Substitutions in a minibinder against the SGF29 C-terminal domain

The target is the C-terminal domain of the Saccharomyces cerevisiae SAGA complex subunit SGF29: PNAPILVGSEVAYKPRRGSADGEWIQCEVLKVVADGTRFEVRDPEPDELGNSGKVYKCNRKELLLIPPGFPTKNYPPGTKVLARYPETTTFYPAIVIGTKRDGTCRLRFDGEEEVDKETEVTRRLVLPSPTALAN

The starting binder is: NEERRRIRQRIIRFLLEMLRSLRRRINRLREQPDGEANNELLFYYRRLYHEARRMLREIRAQQ

Predicted starting complex, target first:
């Protein structure tokens, strides 16, 4: 969790008024300023006209690094995480059910009503929940 | 109180599935050559996508 966030890093960005457990958007870091305390990040989704996605100015607290490699630590079952909902750019709260041999996380996203429904998400796209990061 | 929470969670799941569906449609269109009809569909799907993201953000902020 202490890897530096650099230009080109992929991050989960918390929109200004979203809750900590709510919607986080995958973005790319465009600028790092103020000795690494301020950032500009771009939403990869173009606007309605196809123009560049919105750029947000933010600080480190509003970002979670999406690691570029394969994280080696597995989450225990029951861990609260923030994971990218399949085929979207939105990170959303989930609970880890287990981990497959290849590292793929078996998750239950918050609000899932179907009994025993699990969603598989690659480990790189499963991040520690911000509320669980206190230590 | 509990019924209200259950309804909100249902709406959230619907919005997430909507984002997933719109993402697929947008990606499919982007892989095709540009054209007037294609660009019009991209405009509408992108607008709906951003609307759905806005709605998801709003409903979560009420918690």
């Amino acid at each position: 969790p202490n890897a530096p966030i650099l230009v080109g890093s992929e991050v989960a960005y918390k929109p200004r008024r979203g809750s900590a457990d709510g919607e986080w958007i995958q973005c790319e870091v465009l600028k790092v300023v103020a000795d690494g305390t301020r950032f500009e990040v771009r939403d990869p989704e173009p606007d309605e006209l196809g123009n560049s996605g919105k750029v947000y100015k933010c600080n480190r607290k509003e970002l979670l690094l999406i690691p570029p490699g394969f994280p080696t630590k597995n989450y225990p079952p029951g861990t609260k995480v923030l994971a990218r909902y399949p085929e979207t750019t939105t990170f959303y709260p989930a609970i880890v059910i287990g981990t497959k041999r290849d590292g793929t996380c078996r998750l239950r996203f918050d609000g899932e009503e179907e009994v025993d429904k699990e969603t598989e998400v690659t480990r790189r796209l499963v991040l520690p929940s911000p509320t669980a990061l206190a230590n | 109180n509990e019924e209200r929470r259950r309804i909100r969670q249902r709406i959230i799941r619907f919005l997430l599935e909507m984002l997933r569906s719109l993402r697929r449609r947008i990606n499919r269109l982007r892989e095709q050559p540009d054209g007037e009809a294609n660009n019009e569909l991209l405009f509408y799907y992108r607008r709906l996508y951003h609307e759905a993201r806005r709605m998801l953000r709003e409903i979560r902020a009420q918690q």

All structures and outcomes here are computed predictions, not measurements.

1. With the starting binder as the template, is R57->N predicted to enhance affinity, reduce it or leave it alone? To reduce it. In helix 2, binder R57 rests against target P15, whereas the mutant cannot be placed on the target with confidence. Asparagine may be too short and polar for this position. The template stays.

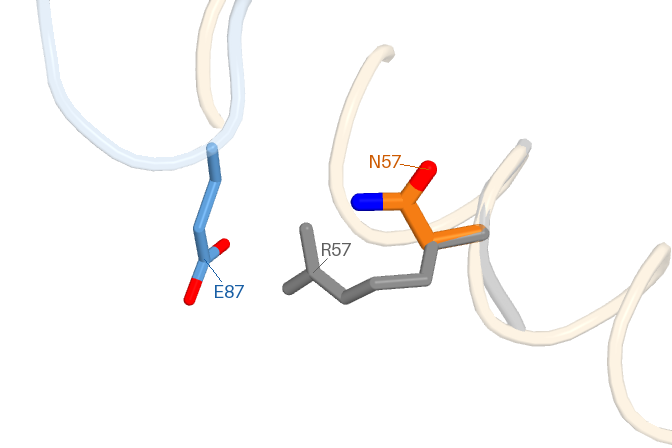
R57->N near target E87, with the old binder overlaid on the new pose, the old side chain gray, the new one orange and the target blue. Only one of the repeated predictions is pictured each time, with dashes for its possible hydrogen bonds; the description keeps to bonds found in a majority of the models.

2. Would I12->Y, R23->Y and R60->E together strengthen the predicted grip? No, it stays roughly where it was. In helix 1, position 12 still touches target Y92, while position 23 loses its salt bridge to target E45. In helix 2, E60 leaves target D21 and Y92 for a salt bridge to K14 and hydrogen bonds to S19 and G22. Gains and losses may cancel, and none of the substitutions is kept.

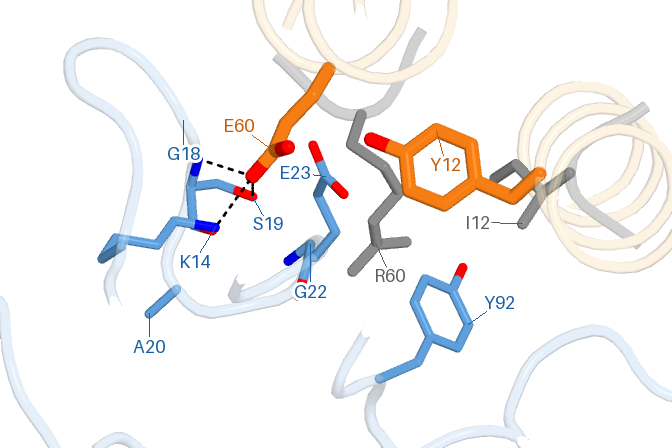
R60->E and I12->Y, with target K14, S19, G22 and Y92.

3. Is the modelled binding of the L19->Y mutant stronger or weaker? Neither; it is about equal. In helix 1, L19 only grazes target T88 and T90. Tyrosine lies against both and hydrogen-bonds to T90 and the T89 backbone. Binder R13 meanwhile loses its packing against target E112, which may offset the gain. The template keeps leucine.

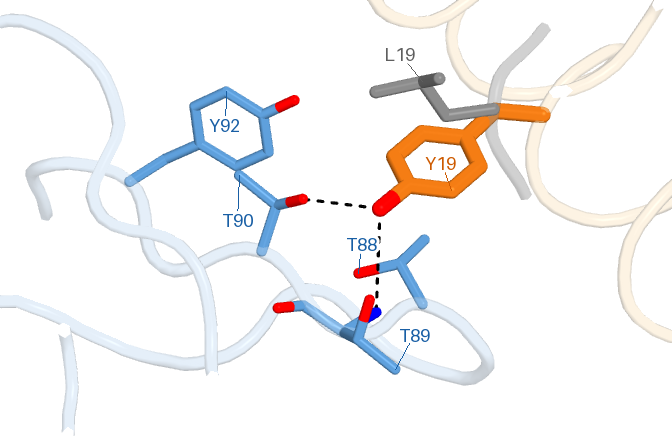
L19->Y, with target T88, T89, T90 and Y92.

4. What is the net effect of R13->L, H50->L and R57->F? A gain in predicted binding, making this mutant the template. In helix 1, position 13 gives up its salt bridge to target E112 and its closeness to the like-charged K117, and leucine settles against target Y92, G111 and E112. In helix 2, position 50 shifts from target E45 and P46 to D47 and E48, while F57 reaches target I25 as well as P15. Better nonpolar packing is a likely cause, though this mutant cannot apportion the credit.

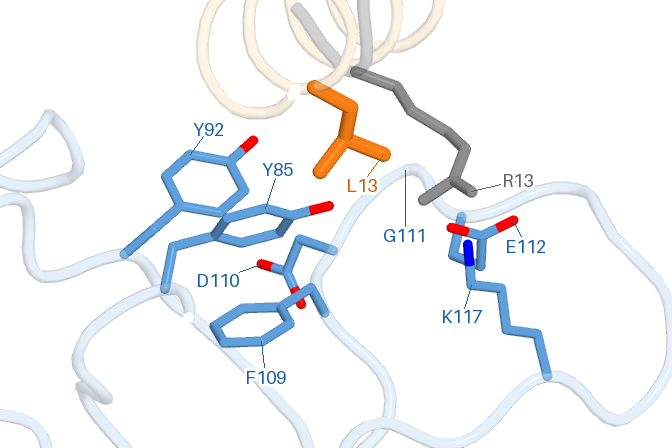
R13->L, with target Y92, G111, E112 and K117.

5. Which way does the computed affinity move with R20->F? Downward. In helix 1, R20 lies along target P86 and E87 and forms a salt bridge with the latter. Phenylalanine preserves the packing but offers the carboxylate no polar partner, which may explain the loss. Binder E17 also loses its hydrogen bond to target Y85. The template is unchanged.

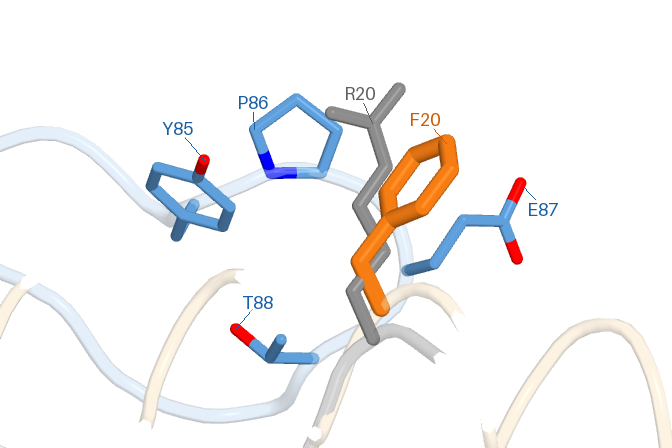
R20->F, with target Y85, P86, E87 and T88.

6. Is R60->M affinity-enhancing, affinity-reducing or neutral in the prediction? Affinity-enhancing. In the current template, R60 has no settled partner on the target, whereas methionine contacts target E23, T90 and Y92. A flexible, nonpolar side chain late in helix 2 probably covers this surface without the cost of burying a charge. M60 joins the template.

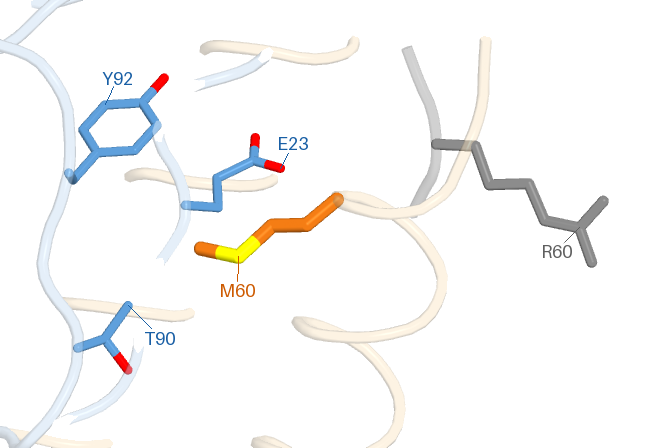
R60->M, with target E23, T90 and Y92 and the old binder overlaid on the new pose.

7. Would R20->Y tighten the binder's hold on the target? Yes, it strengthens predicted binding, and Y20 is carried forward. Like phenylalanine, tyrosine lies against target P86 and E87 and gives up the salt bridge. Its hydroxyl may suit this polar loop better, but no hydrogen bond from it appears, and the template has since acquired M60. The contacts do not settle why the two rings differ.

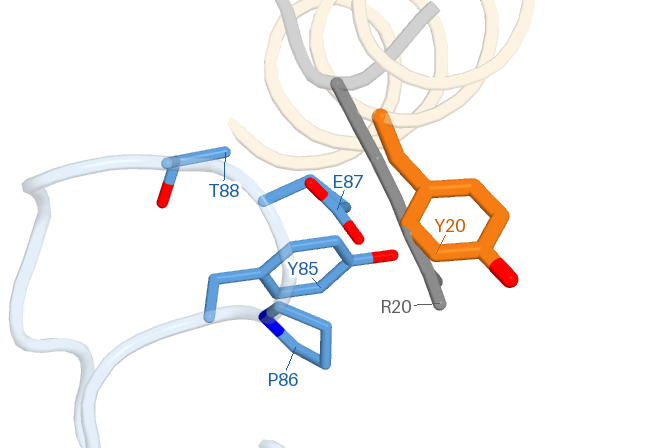
R20->Y, with target Y85, P86, E87 and T88.

8. Which word fits the expected binding of the Q9->K mutant, stronger or weaker? Neither; it is about the same. In helix 1, Q9 touches target G111. Lysine keeps that contact and adds a salt bridge to target D110, while binder M60 slips off target T90. Exposed salt bridges often yield little because water already solvates both charges, which may apply here. Q9 stays.

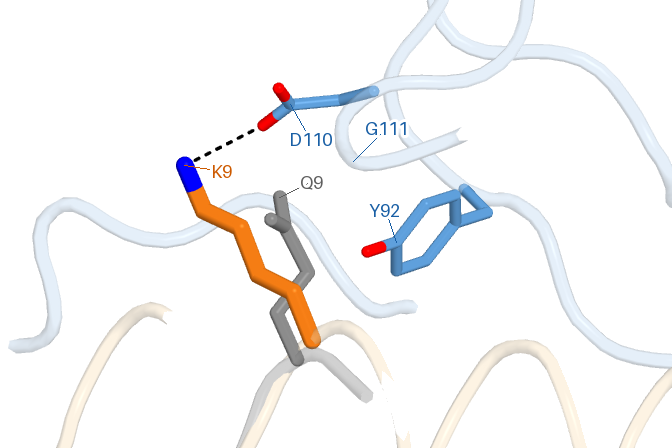
Q9->K, with target Y92, D110 and G111.

9. What does L50->Y do to predicted binding overall? It has no net effect. Both side chains sit against target E45, D47 and E48. Tyrosine adds a hydrogen bond to the target P46 backbone, but binder R46 loses its own bond to that backbone and its salt bridge to target E45. This looks like an even trade, and the template retains L50.

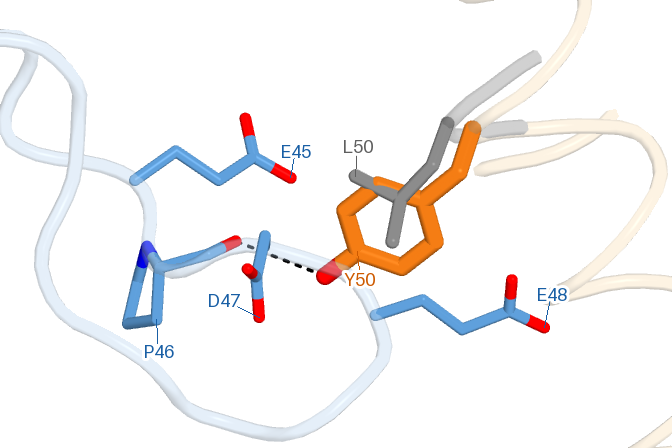
L50->Y, with target E45, P46, D47 and E48.

10. In which direction do N27->T, R53->K and F57->A take the modelled affinity? Sharply downward. N27, in helix 1, only brushes target E87, and threonine makes no lasting contact. In helix 2, K53 forms salt bridges with target D43 and E45 but lacks arginine's hydrogen bond to T89, and A57 cannot reach target I25. Removing the ring plausibly matters, although its share is not isolated. All three are discarded.

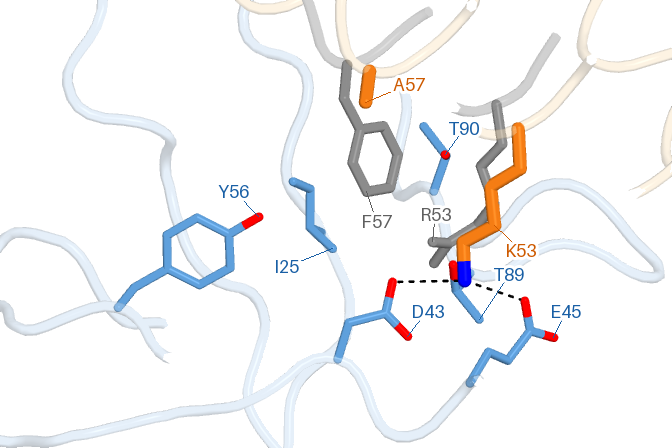
R53->K and F57->A, with target I25, D43, E45 and T89.

11. Does F57->R count as enhancing, reducing or neutral for computed affinity? Reducing. Arginine still touches target I25, and it adds a salt bridge to target D43 and hydrogen bonds to T89 and T90. Binder R46, however, loses its bonds to target E45 and P46. The new polar contacts may not repay those losses and the cost of pulling a charge out of water. F57 remains, now with evidence of its own value.

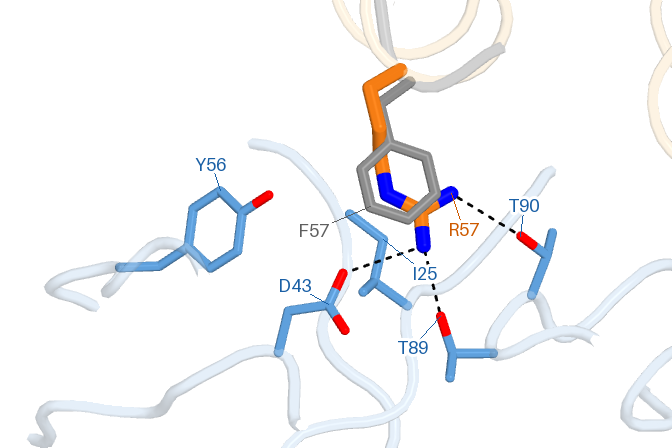
F57->R, with target I25, D43, T89 and T90.

12. Would L16->Q, E17->S and R53->Q firm up the grip? No, they greatly weaken predicted binding, and no reliable bound arrangement emerges. In the template, L16 of helix 1 nestles among target Y85, T88, T90 and Y92, E17 sits near the like-charged target E112, and R53 bonds to target D43 and T89. Losing the nonpolar anchor, the positive charge or both could be responsible. The template stands.

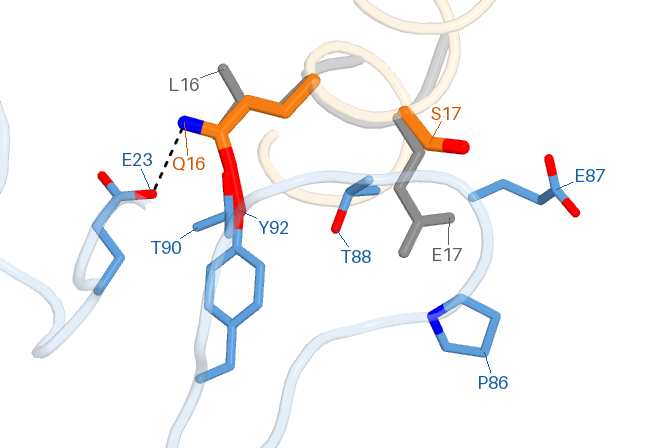
L16->Q and E17->S, with target T88, T90 and Y92 and the old binder overlaid on the new pose.

13. Is binding expected to be stronger or weaker with F57->M? Weaker. Methionine touches target I25, as phenylalanine does, but binder Y49 and M60 lose contact with target E45 and T90, respectively. Nonpolar character alone seems insufficient, and a broad, rigid ring may seat helix 2 better than a flexible chain. The template keeps F57.

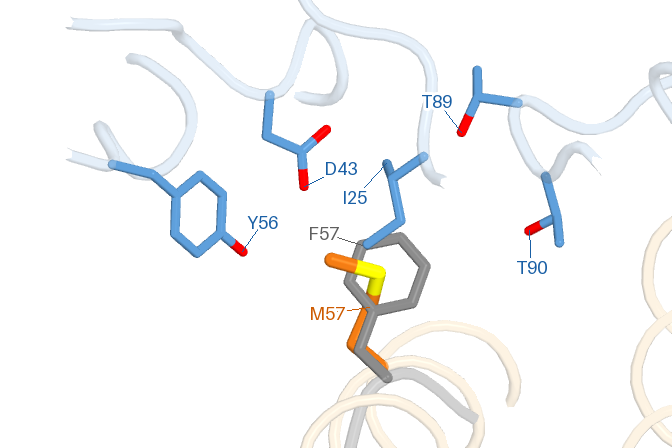
F57->M, with target I25, D43, Y56 and T90.

14. What is the net result of L13->S? A large loss in predicted binding. Binder L13 lies against target Y92 and G111, while the serine mutant has no trustworthy placement on the target. A small, polar side chain probably leaves that patch unfilled and deprives helix 1 of support. L13 is retained.

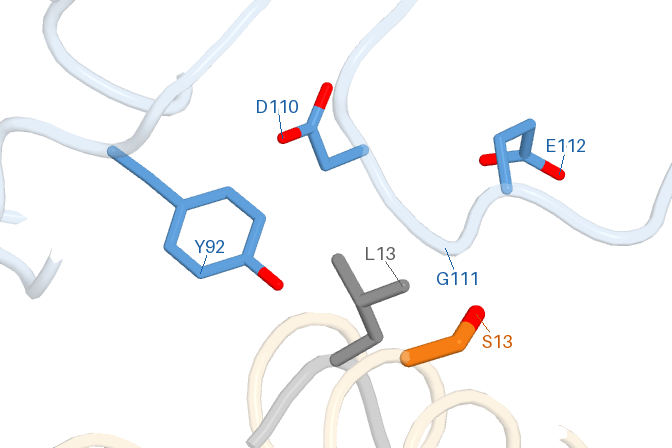
L13->S, with target Y92, D110, G111 and E112.

15. Which way does the predicted affinity go with Q9->K, Y20->R and Q62->M? Downward. Binder K9 and R20 form salt bridges with target D110 and E87, respectively, while position 62, in the binder's tail, loses its backbone hydrogen bond to target R16. Since K9 alone is neutral and Y20 outperforms R20 in mutant 7, the reversal at position 20 is a likely contributor, though M62 may share the blame. The template is unchanged.

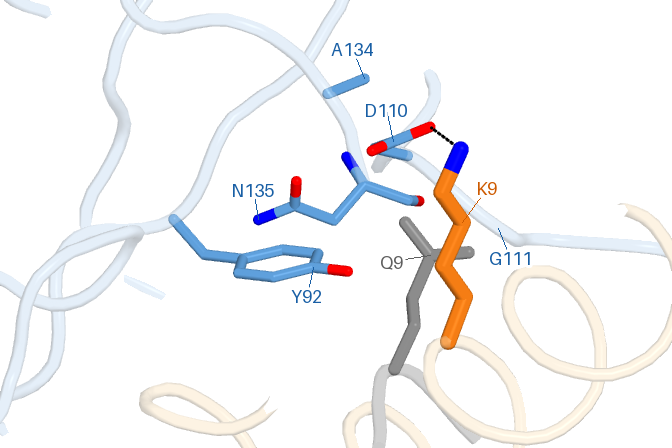
Q9->K, with target D110, G111 and N135.

16. Taken together, are L13->Y, Y20->N and R23->K predicted to be affinity-enhancing, affinity-reducing or neutral? Neutral. Binder Y13 keeps leucine's contacts, extends to target Y85, F109 and E112, and hydrogen-bonds to E112. N20 replaces ring packing against target P86 with a hydrogen bond to its backbone, and K23 lacks arginine's salt bridge to target E45. A gain at position 13 may balance losses elsewhere. The mutant is not adopted.

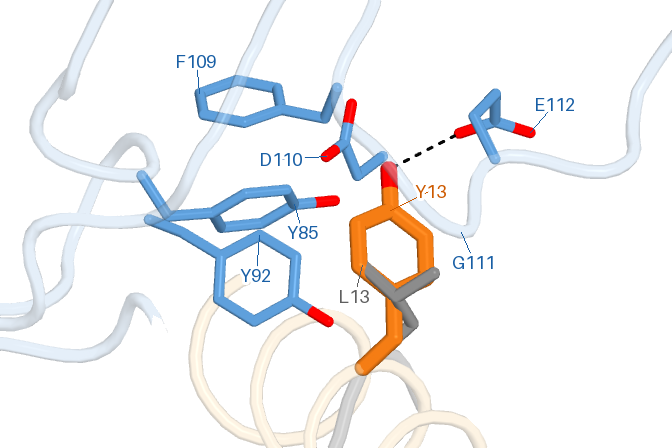
L13->Y, with target Y85, Y92, F109 and E112.

The best design overall is mutant 7, which carries R13->L, R20->Y, H50->L, R57->F and R60->M and is predicted to bind far better than the starting binder: NEERRRIRQRIILFLLEMLYSLRRRINRLREQPDGEANNELLFYYRRLYLEARRMLFEIMAQQ

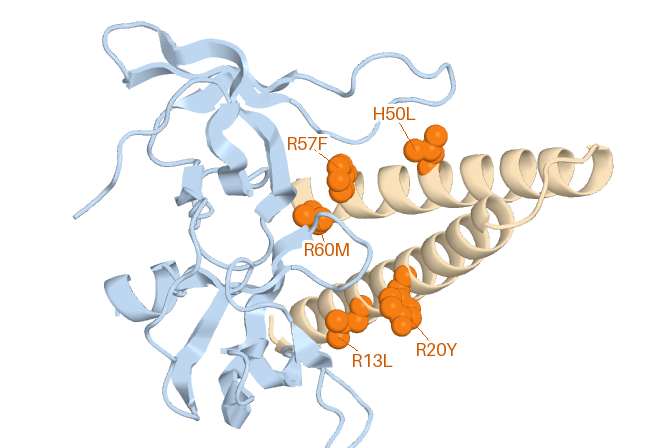
The whole final complex, with the target pale blue, the binder pale orange and the side chains that differ from the start as orange spheres.

The predictions favor a binder that covers the surface around target Y92, T90 and I25 with sizeable nonpolar side chains. On helix 1, position 13 needs bulk: leucine serves, and tyrosine is tolerated in combination. L16 appears to be a neighbouring anchor, although it is never changed alone. At position 20, against target P86 and E87, tyrosine improves on arginine while phenylalanine does not. On helix 2, position 57 favors phenylalanine over methionine or arginine, and position 60 favors methionine over arginine. Position 50 accepts leucine or tyrosine.

Around this core, binder R23, R46, R53 and R54 pair with the acidic target loop containing D43, E45 and E48, though their individual worth is untested. The predictions argue against small or polar replacements for L13 and F57, and against giving up the rings at positions 20 and 57 to gain salt bridges. Extra polar bonds from positions 9, 19 and 50 bring no clear predicted benefit.